Researcher: This site on a bacterial DUF503 domain-containing protein mixes greasy side chains with charged ones across a helix and neighbouring strands. How does a nanobody cover the former while satisfying the latter?

The target: MTAVGLLTVDLQIPGSRSLKSKRKVVKSIVARLRQRFNVAVAEVDYLDKWQRCLIGVSAVSNDARHVDSQLRKALDSIEGMGLAVILDFEIEIL

The starting nanobody: EVQLVESGGGLVQAGESLRLSCAASGSLSNYKTLGWYRQPPGKQREGVAAITRDGVIYYAESVKGRFAISKANAKNTVYLQMNSLRPEDTAVYYCKVNIDYYGYWGQGTQVTVSS

This is the structural model for those sequences.
């Protein structure tokens, strides 16, 4: 049976004073998540904000517990990078 | 499992103040983020203020300088002080707490600001 999950993470990027500097941070976060986890990841909102982004992360597997575990690890990885401040997040298993 | 109950909403006139409270049924000692959201009539829910576990405070630009978020750990309660209220602040206000990997939402409290 197919299991799908979605993590959304609302991030503040302190000290960013341009879209270019924000995008550099976002690209780093996205690349590190893709490298470490079998997930789809993208910036999905606040694209025009210098210090804000919403990142979406999705995982698929035949096991909902595995999906949940991967999204939890992805969230922990974002926090551990120290590149942005997590303002809010949500994990939903679909 | 944590239940959240908001209180302090009501009808006020523009320029007045309200203080919202959000009481948690369990300990908030393990929270990752605490926040207030609002849903204006006919609009999407939007973030108003947040406190991270490291003490970083965020405000939406529309409320910065007028609203203040705080918490009282001994009482397991989060507050939103709302000053200089405007009709556009009219909304249902929700608190949200992220503990471990999941969020918990209150049922909301109505704030109505008349001109």
């Amino acid at each position: 049976m197919t299991a799908v999950g979605l993590l959304t993470v609302d991030l503040q990027i302190p000290g960013s004073r341009s879209l270019k500097s924000k995008r550099k941070v976002v690209k780093s976060i996205v690349a590190r998540l893709r490298q470490r986890f079998n997930v789809a990841v993208a910036e999905v909102d606040y694209l025009d904000k210098w210090q804000r982004c919403l990142i979406g992360v999705s995982a698929v597997s035949n096991d909902a517990r595995h999906v949940d575990s991967q999204l939890r690890k992805a969230l922990d990885s974002i926090e551990g990078m120290g590149l942005a401040v997590i303002l809010d997040f949500e994990i939903e298993i679909l | 499992e944590v239940q959240l109950v908001e209180s302090g909403g009501g009808l006020v006139q523009a320029g007045e103040s309200l203080r919202l409270s959000c009481a948690a049924s369990g300990s908030l000692s393990n929270y990752k983020t605490l926040g207030w959201y609002r849903q204006p009539p006919g609009k999407q829910r939007e973030g108003v203020a947040a406190i991270t576990r490291d003490g970083v405070i965020y405000y939406a630009e529309s409320v910065k300088g007028r609203f203040a978020i705080s918490k009282a750990n001994a009482k397991n309660t989060v507050y939103l002080q709302m000053n200089s209220l405007r009709p556009e602040d009219t909304a249902v206000y929700y608190c949200k707490v992220n503990i471990d990997y999941y969020g918990y939402w209150g049922q909301g409290t109505q704030v109505t600001v008349s001109s």

Modeller: All structures and binding effects here are computed predictions, not measurements. Numbering runs sequentially along each chain, not by an antibody scheme. The binder's CDRs reach the target's helix at R72, L75, D76 and E79, and its strands chiefly from V85 to E90. Each step mutates the template, the best design so far.

Researcher: What do T52L and Y101L do? The binder's T52 in CDR2 grazes target V85 and I86. Its Y101 in CDR3 lies against R72, L75 and D76 and hydrogen-bonds to D76.

Modeller: Predicted affinity decreases sharply, and the binder has no reliable placement. Leucine lacks tyrosine's ring and hydroxyl, which may matter, though either mutation could be responsible.

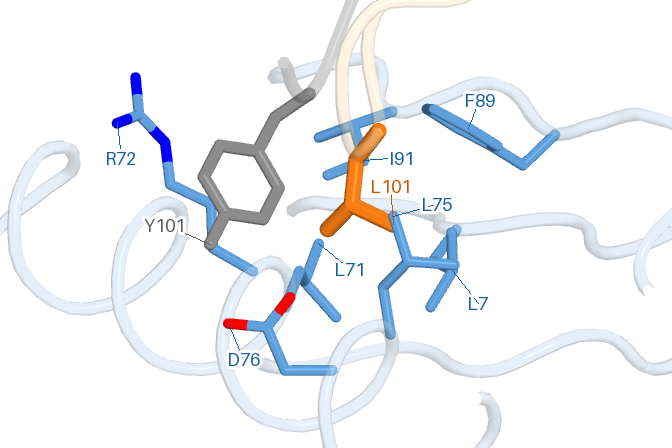
Y101L overlaid on the template's pose near R72, L75 and D76, with the old side chain gray, the new one orange and target residues blue. The close-ups each come from a single predicted structure, whose polar contacts are dashed; a bond that most other predictions lack is treated as absent in the text.

Researcher: And Y101V with G103T? Y101 sits on the helix, while G103, also in CDR3, has no lasting target contact.

Modeller: Computed binding goes far down, leaving the pose uncertain. Valine probably cannot span tyrosine's contacts, and threonine's share is unclear.

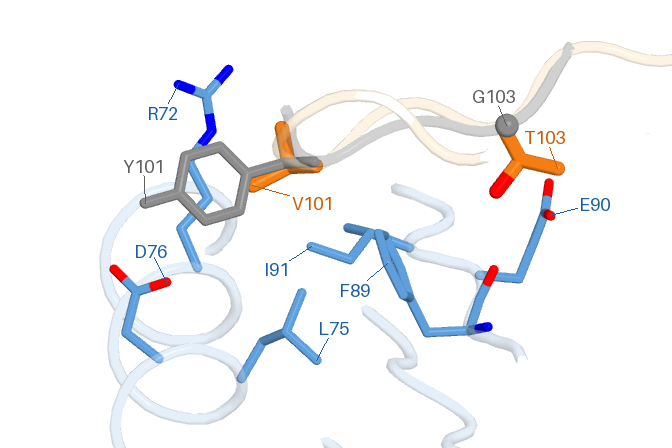
Y101V and G103T overlaid on the template's pose near target L75, D76 and F89.

Researcher: What about T33Y in CDR1, where threonine rests against target L87?

Modeller: It is predicted to bind more weakly. Tyrosine still meets L87 but gains no partner, and the binder's K32 loses its salt bridge to D76. The bulky ring may displace its neighbour.

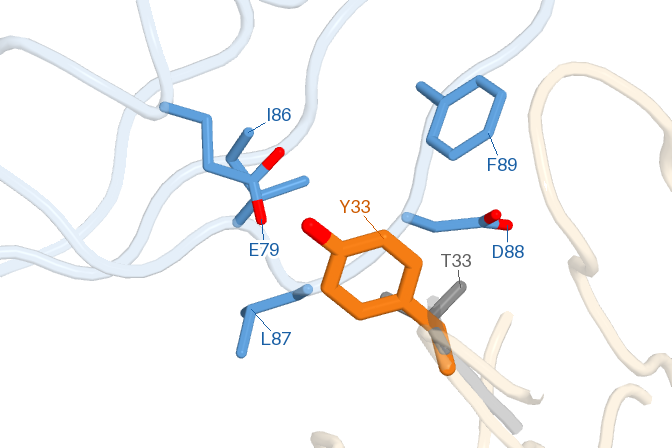
T33Y beside target I86, L87 and D88.

Researcher: Suppose the only mutation is G103E, at that glycine with no steady partner?

Modeller: Predicted affinity decreases steeply, and no dependable complex emerges. Target D88 and E90 are nearby, so charge repulsion or crowding is plausible.

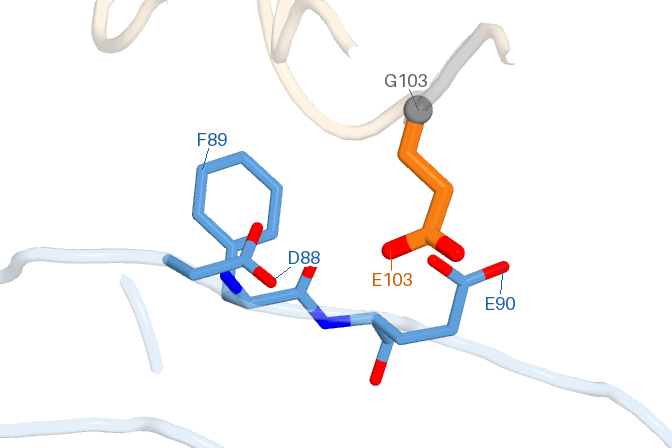
G103E overlaid on the template's pose near target D88, F89 and E90.

Researcher: How about R53D and Y101R? R53 in CDR2 forms a salt bridge with target E79, and Y101 hydrogen-bonds to D76.

Modeller: The pair is predicted to bind far more weakly, with an unresolved pose. Each mutation could put like charges together, D53 near target E79 and R101 near target R72.

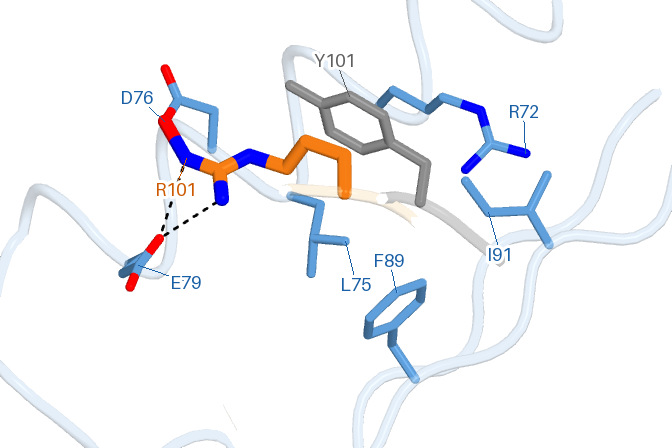
Y101R among target R72, L75, D76 and E79.

Researcher: Take Y58F with Y101N. Y58 in CDR2 touches target R52 and L87 and hydrogen-bonds to R52, while Y101 covers the helix.

Modeller: Computed binding goes down heavily, and the docking is unreliable. Phenylalanine gives up a hydroxyl and asparagine an aromatic face, and either loss could count.

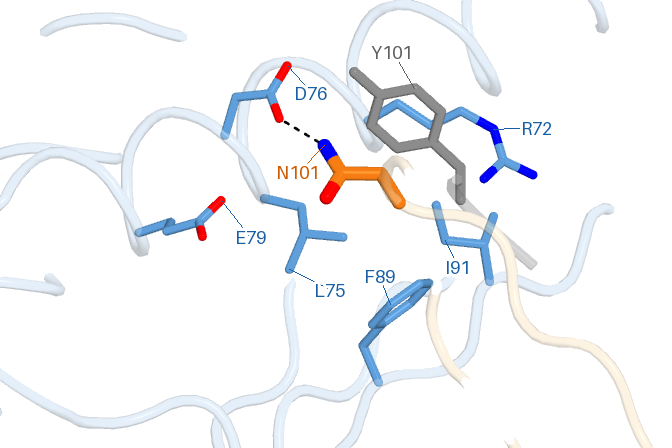
Y101N near target R72, L75 and D76.

Researcher: What does R53K do, given arginine's salt bridge to target E79?

Modeller: Predicted affinity is essentially unchanged, so the template stays. Lysine makes the same bridge, suggesting that arginine's shape is not special here.

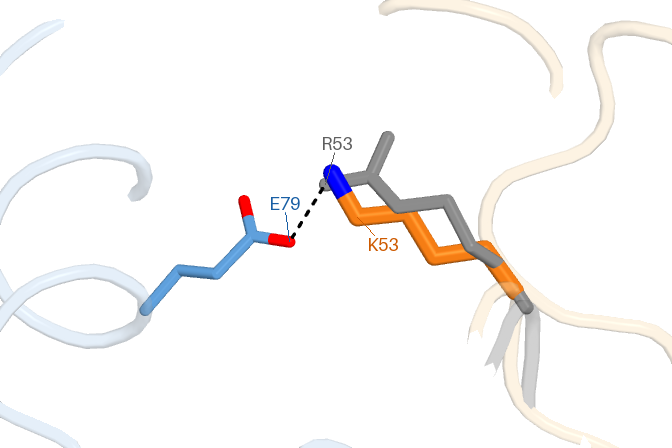
R53K beside target E79.

Researcher: And Y58E with Y101T, replacing the rings on target R52 and L87 and on the helix?

Modeller: A large decrease in predicted affinity follows, without a trustworthy pose. Glutamate might pair with R52, but both mutations probably sacrifice cover of the target's leucines.

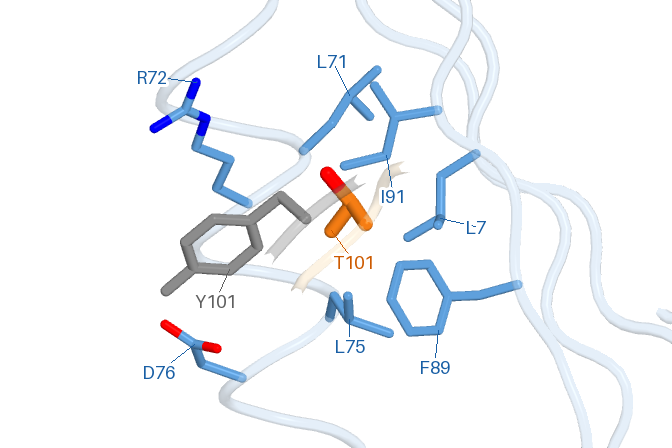
Y101T overlaid on the template's pose near target R72, L75 and D76.

Researcher: What of V56I and D100S? V56 in CDR2 rests on target V85, and D100 in CDR3 only brushes F89.

Modeller: Computed binding holds about level, and neither is kept. Isoleucine still meets V85 and serine still skims F89, so the extra carbon and lost charge seem to matter little.

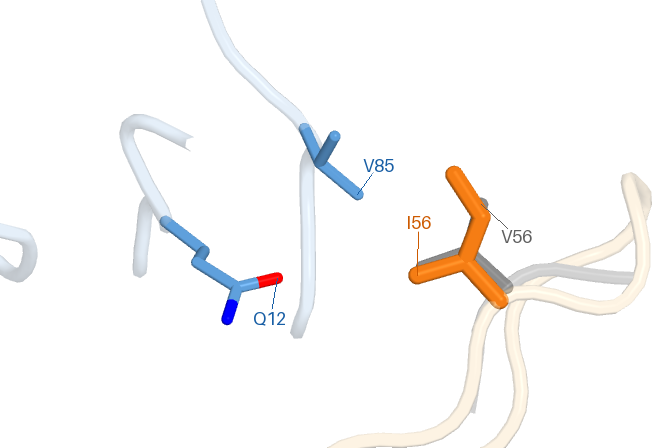
V56I near target Q12 and V85.

Researcher: Consider Y101N and Y102F. Y101 contacts R72, L75 and D76, and its CDR3 neighbour Y102 hydrogen-bonds to target R72.

Modeller: This variant is predicted to bind much more weakly and finds no convincing position. Both hydroxyls facing the helix are gone, along with one ring, but their effects cannot be separated.

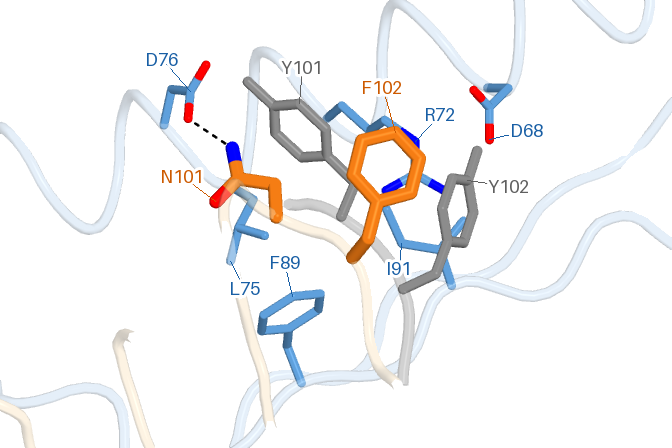
Y101N and Y102F near target R72, L75 and D76.

Researcher: What happens with T33V and Y58W? T33 touches target L87, as does Y58, which also hydrogen-bonds to target R52.

Modeller: Predicted affinity increases, and this becomes the template. V33 contacts both I86 and L87, while W58 lies against R52 and L87 and reaches Q12. Broader packing seems to outweigh losing the R52 hydrogen bond and the salt bridge from binder K96 to E90. Valine adds greasiness at threonine's size, although neither mutation can take sole credit.

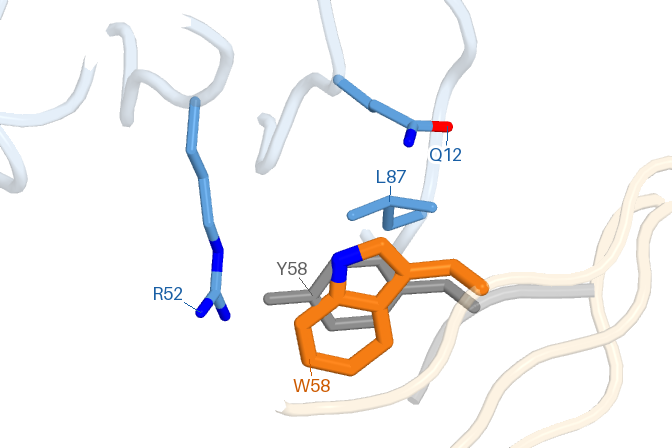
Y58W with target Q12, R52 and L87.

Researcher: And Y101L by itself? In this template, Y101 touches target I91 as well as R72, L75 and D76.

Modeller: Computed binding goes down drastically, and the pose becomes uncertain. This isolates position 101, where greasiness alone appears insufficient. The site probably needs tyrosine's flat ring, its hydrogen bond to D76, or both.

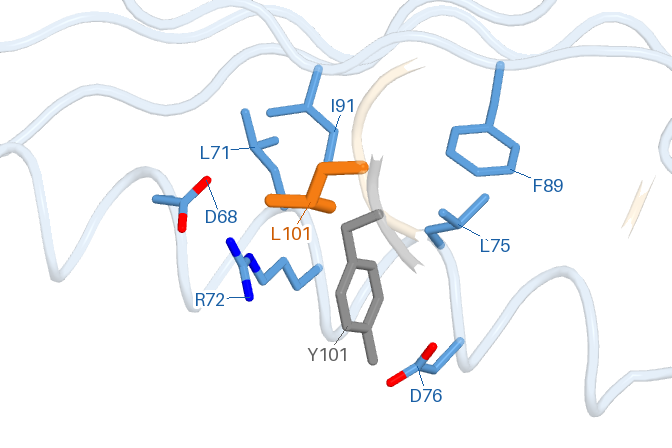
Y101L overlaid on the template's pose near target R72, L75, D76 and I91.

Researcher: How do Y101I and Y102D fare, replacing the tyrosines that hydrogen-bond to target D76 and R72?

Modeller: They are predicted to bind far more weakly, with no credible arrangement. Aspartate could in principle pair with R72, but isoleucine likely shares leucine's shortcomings.

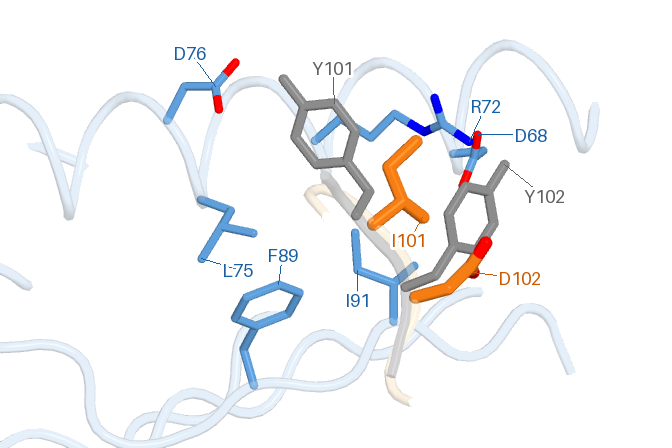
Y101I and Y102D overlaid on the template's pose near target R72, L75 and D76.

Researcher: What about D100E and G103S? D100 skims target F89, and G103 has no consistent contact.

Modeller: Computed binding goes up, and both join the template. E100 still only brushes F89, but S103 hydrogen-bonds to that residue's backbone, and binder K96 regains its bridge to E90. A small, neutral donor may fit where glutamate does not, though serine's contribution is not isolated.

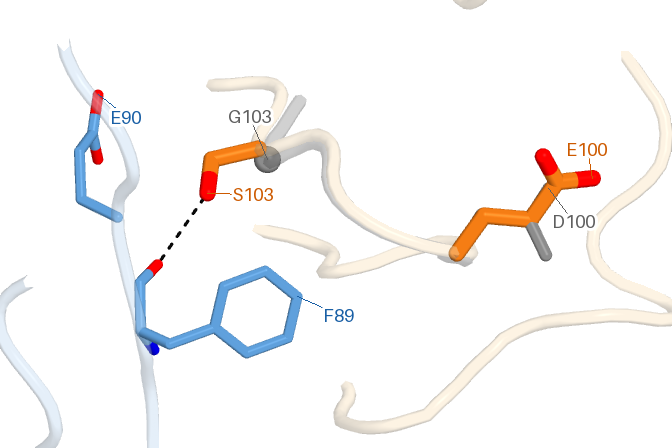
G103S and D100E near target F89 and E90.

Researcher: Take K96N and N98F in CDR3. K96 forms salt bridges with target D88 and E90. N98 rests against F89 and hydrogen-bonds to its backbone and to D88.

Modeller: Predicted affinity decreases greatly, and the complex is poorly defined. Together they remove a positive charge and a hydrogen-bonding amide, probably leaving this acidic strand short of partners.

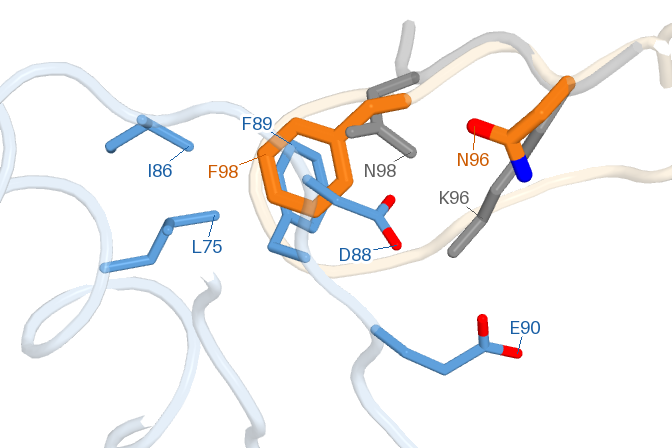
K96N and N98F overlaid on the template's pose near target D88, F89 and E90.

Researcher: And K32R in CDR1? Here the lysine touches target F89 and forms a salt bridge with E79.

Modeller: It is predicted to bind more tightly and becomes the template. Arginine keeps both contacts and also bridges to D76, as lysine does in the starting design. Its broad guanidinium group probably spans the two acids more readily.

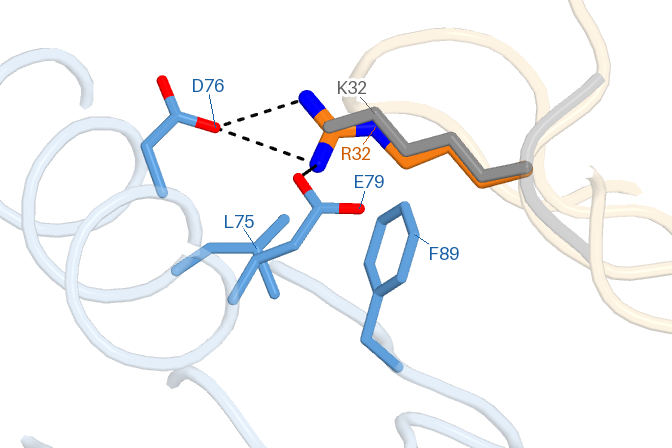
K32R with target D76, E79 and F89.

Researcher: What do R53Q and Y102M do? R53 pairs with target E79, and Y102 hydrogen-bonds to target R72.

Modeller: Computed binding hardly moves, so the template stands. Q53 has no steady partner, and M102 just grazes R72 and F89. Both polar contacts seem dispensable here, perhaps partly because binder R32 still engages E79.

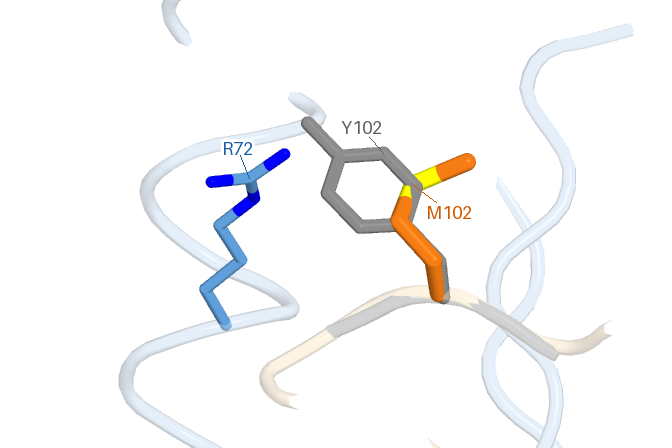
Y102M beside target R72.

Researcher: How about N98T with Y101I? N98 hydrogen-bonds to target D88 and the F89 backbone, and Y101 lies on R72, L75 and D76.

Modeller: Predicted affinity decreases sharply, with no secure placement. Losing Y101 could explain that alone, so threonine's effect remains unknown.

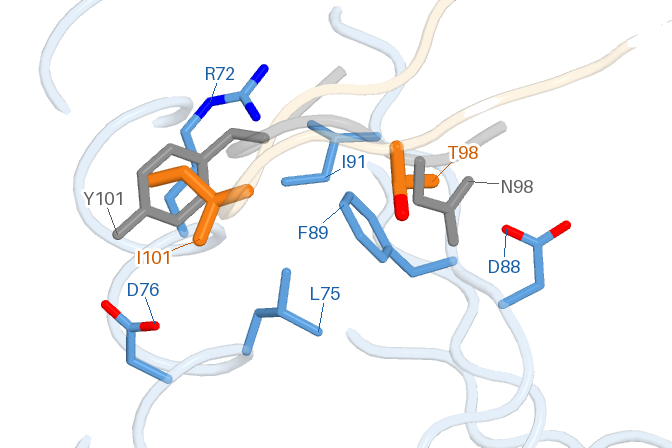
Y101I and N98T near target L75, D76, D88 and F89.

Researcher: Which design comes out best overall?

Modeller: The template carrying K32R, T33V, Y58W, D100E and G103S. It is predicted to bind far more tightly than the start, with a confidently modelled interface, although the S103 hydrogen bond is not among its steady contacts.

Its sequence: EVQLVESGGGLVQAGESLRLSCAASGSLSNYRVLGWYRQPPGKQREGVAAITRDGVIWYAESVKGRFAISKANAKNTVYLQMNSLRPEDTAVYYCKVNIEYYSYWGQGTQVTVSS

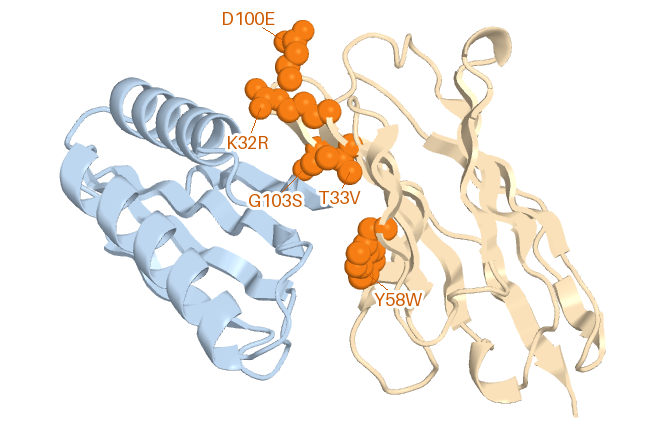
The final complex, with the target pale blue, the binder pale orange and side chains that differ from the start as orange spheres.

Researcher: So what does this target want from a binder?

Modeller: The predictions favor tyrosine at binder position 101, covering target R72 and L75 and hydrogen-bonding to D76. Every variant replacing it loses heavily, though only leucine appears alone and no other aromatic is tested. They also favor arginine at 32, spanning D76 and E79, and a compact valine at 33 together with tryptophan at 58, around L87.

Along the acidic strand, the favored design keeps K96 against D88 and E90, with N98 and framework Y37 hydrogen-bonding to D88. The evidence for K96 and N98 is joint, and Y37 is never varied. Positions 53, 56, 100 and 102 tolerate some substitution, and serine suits 103 in the company of E100. The predictions argue against tyrosine's bulk at 33, glutamate at 103, replacing K96 and N98 together, and giving up Y101.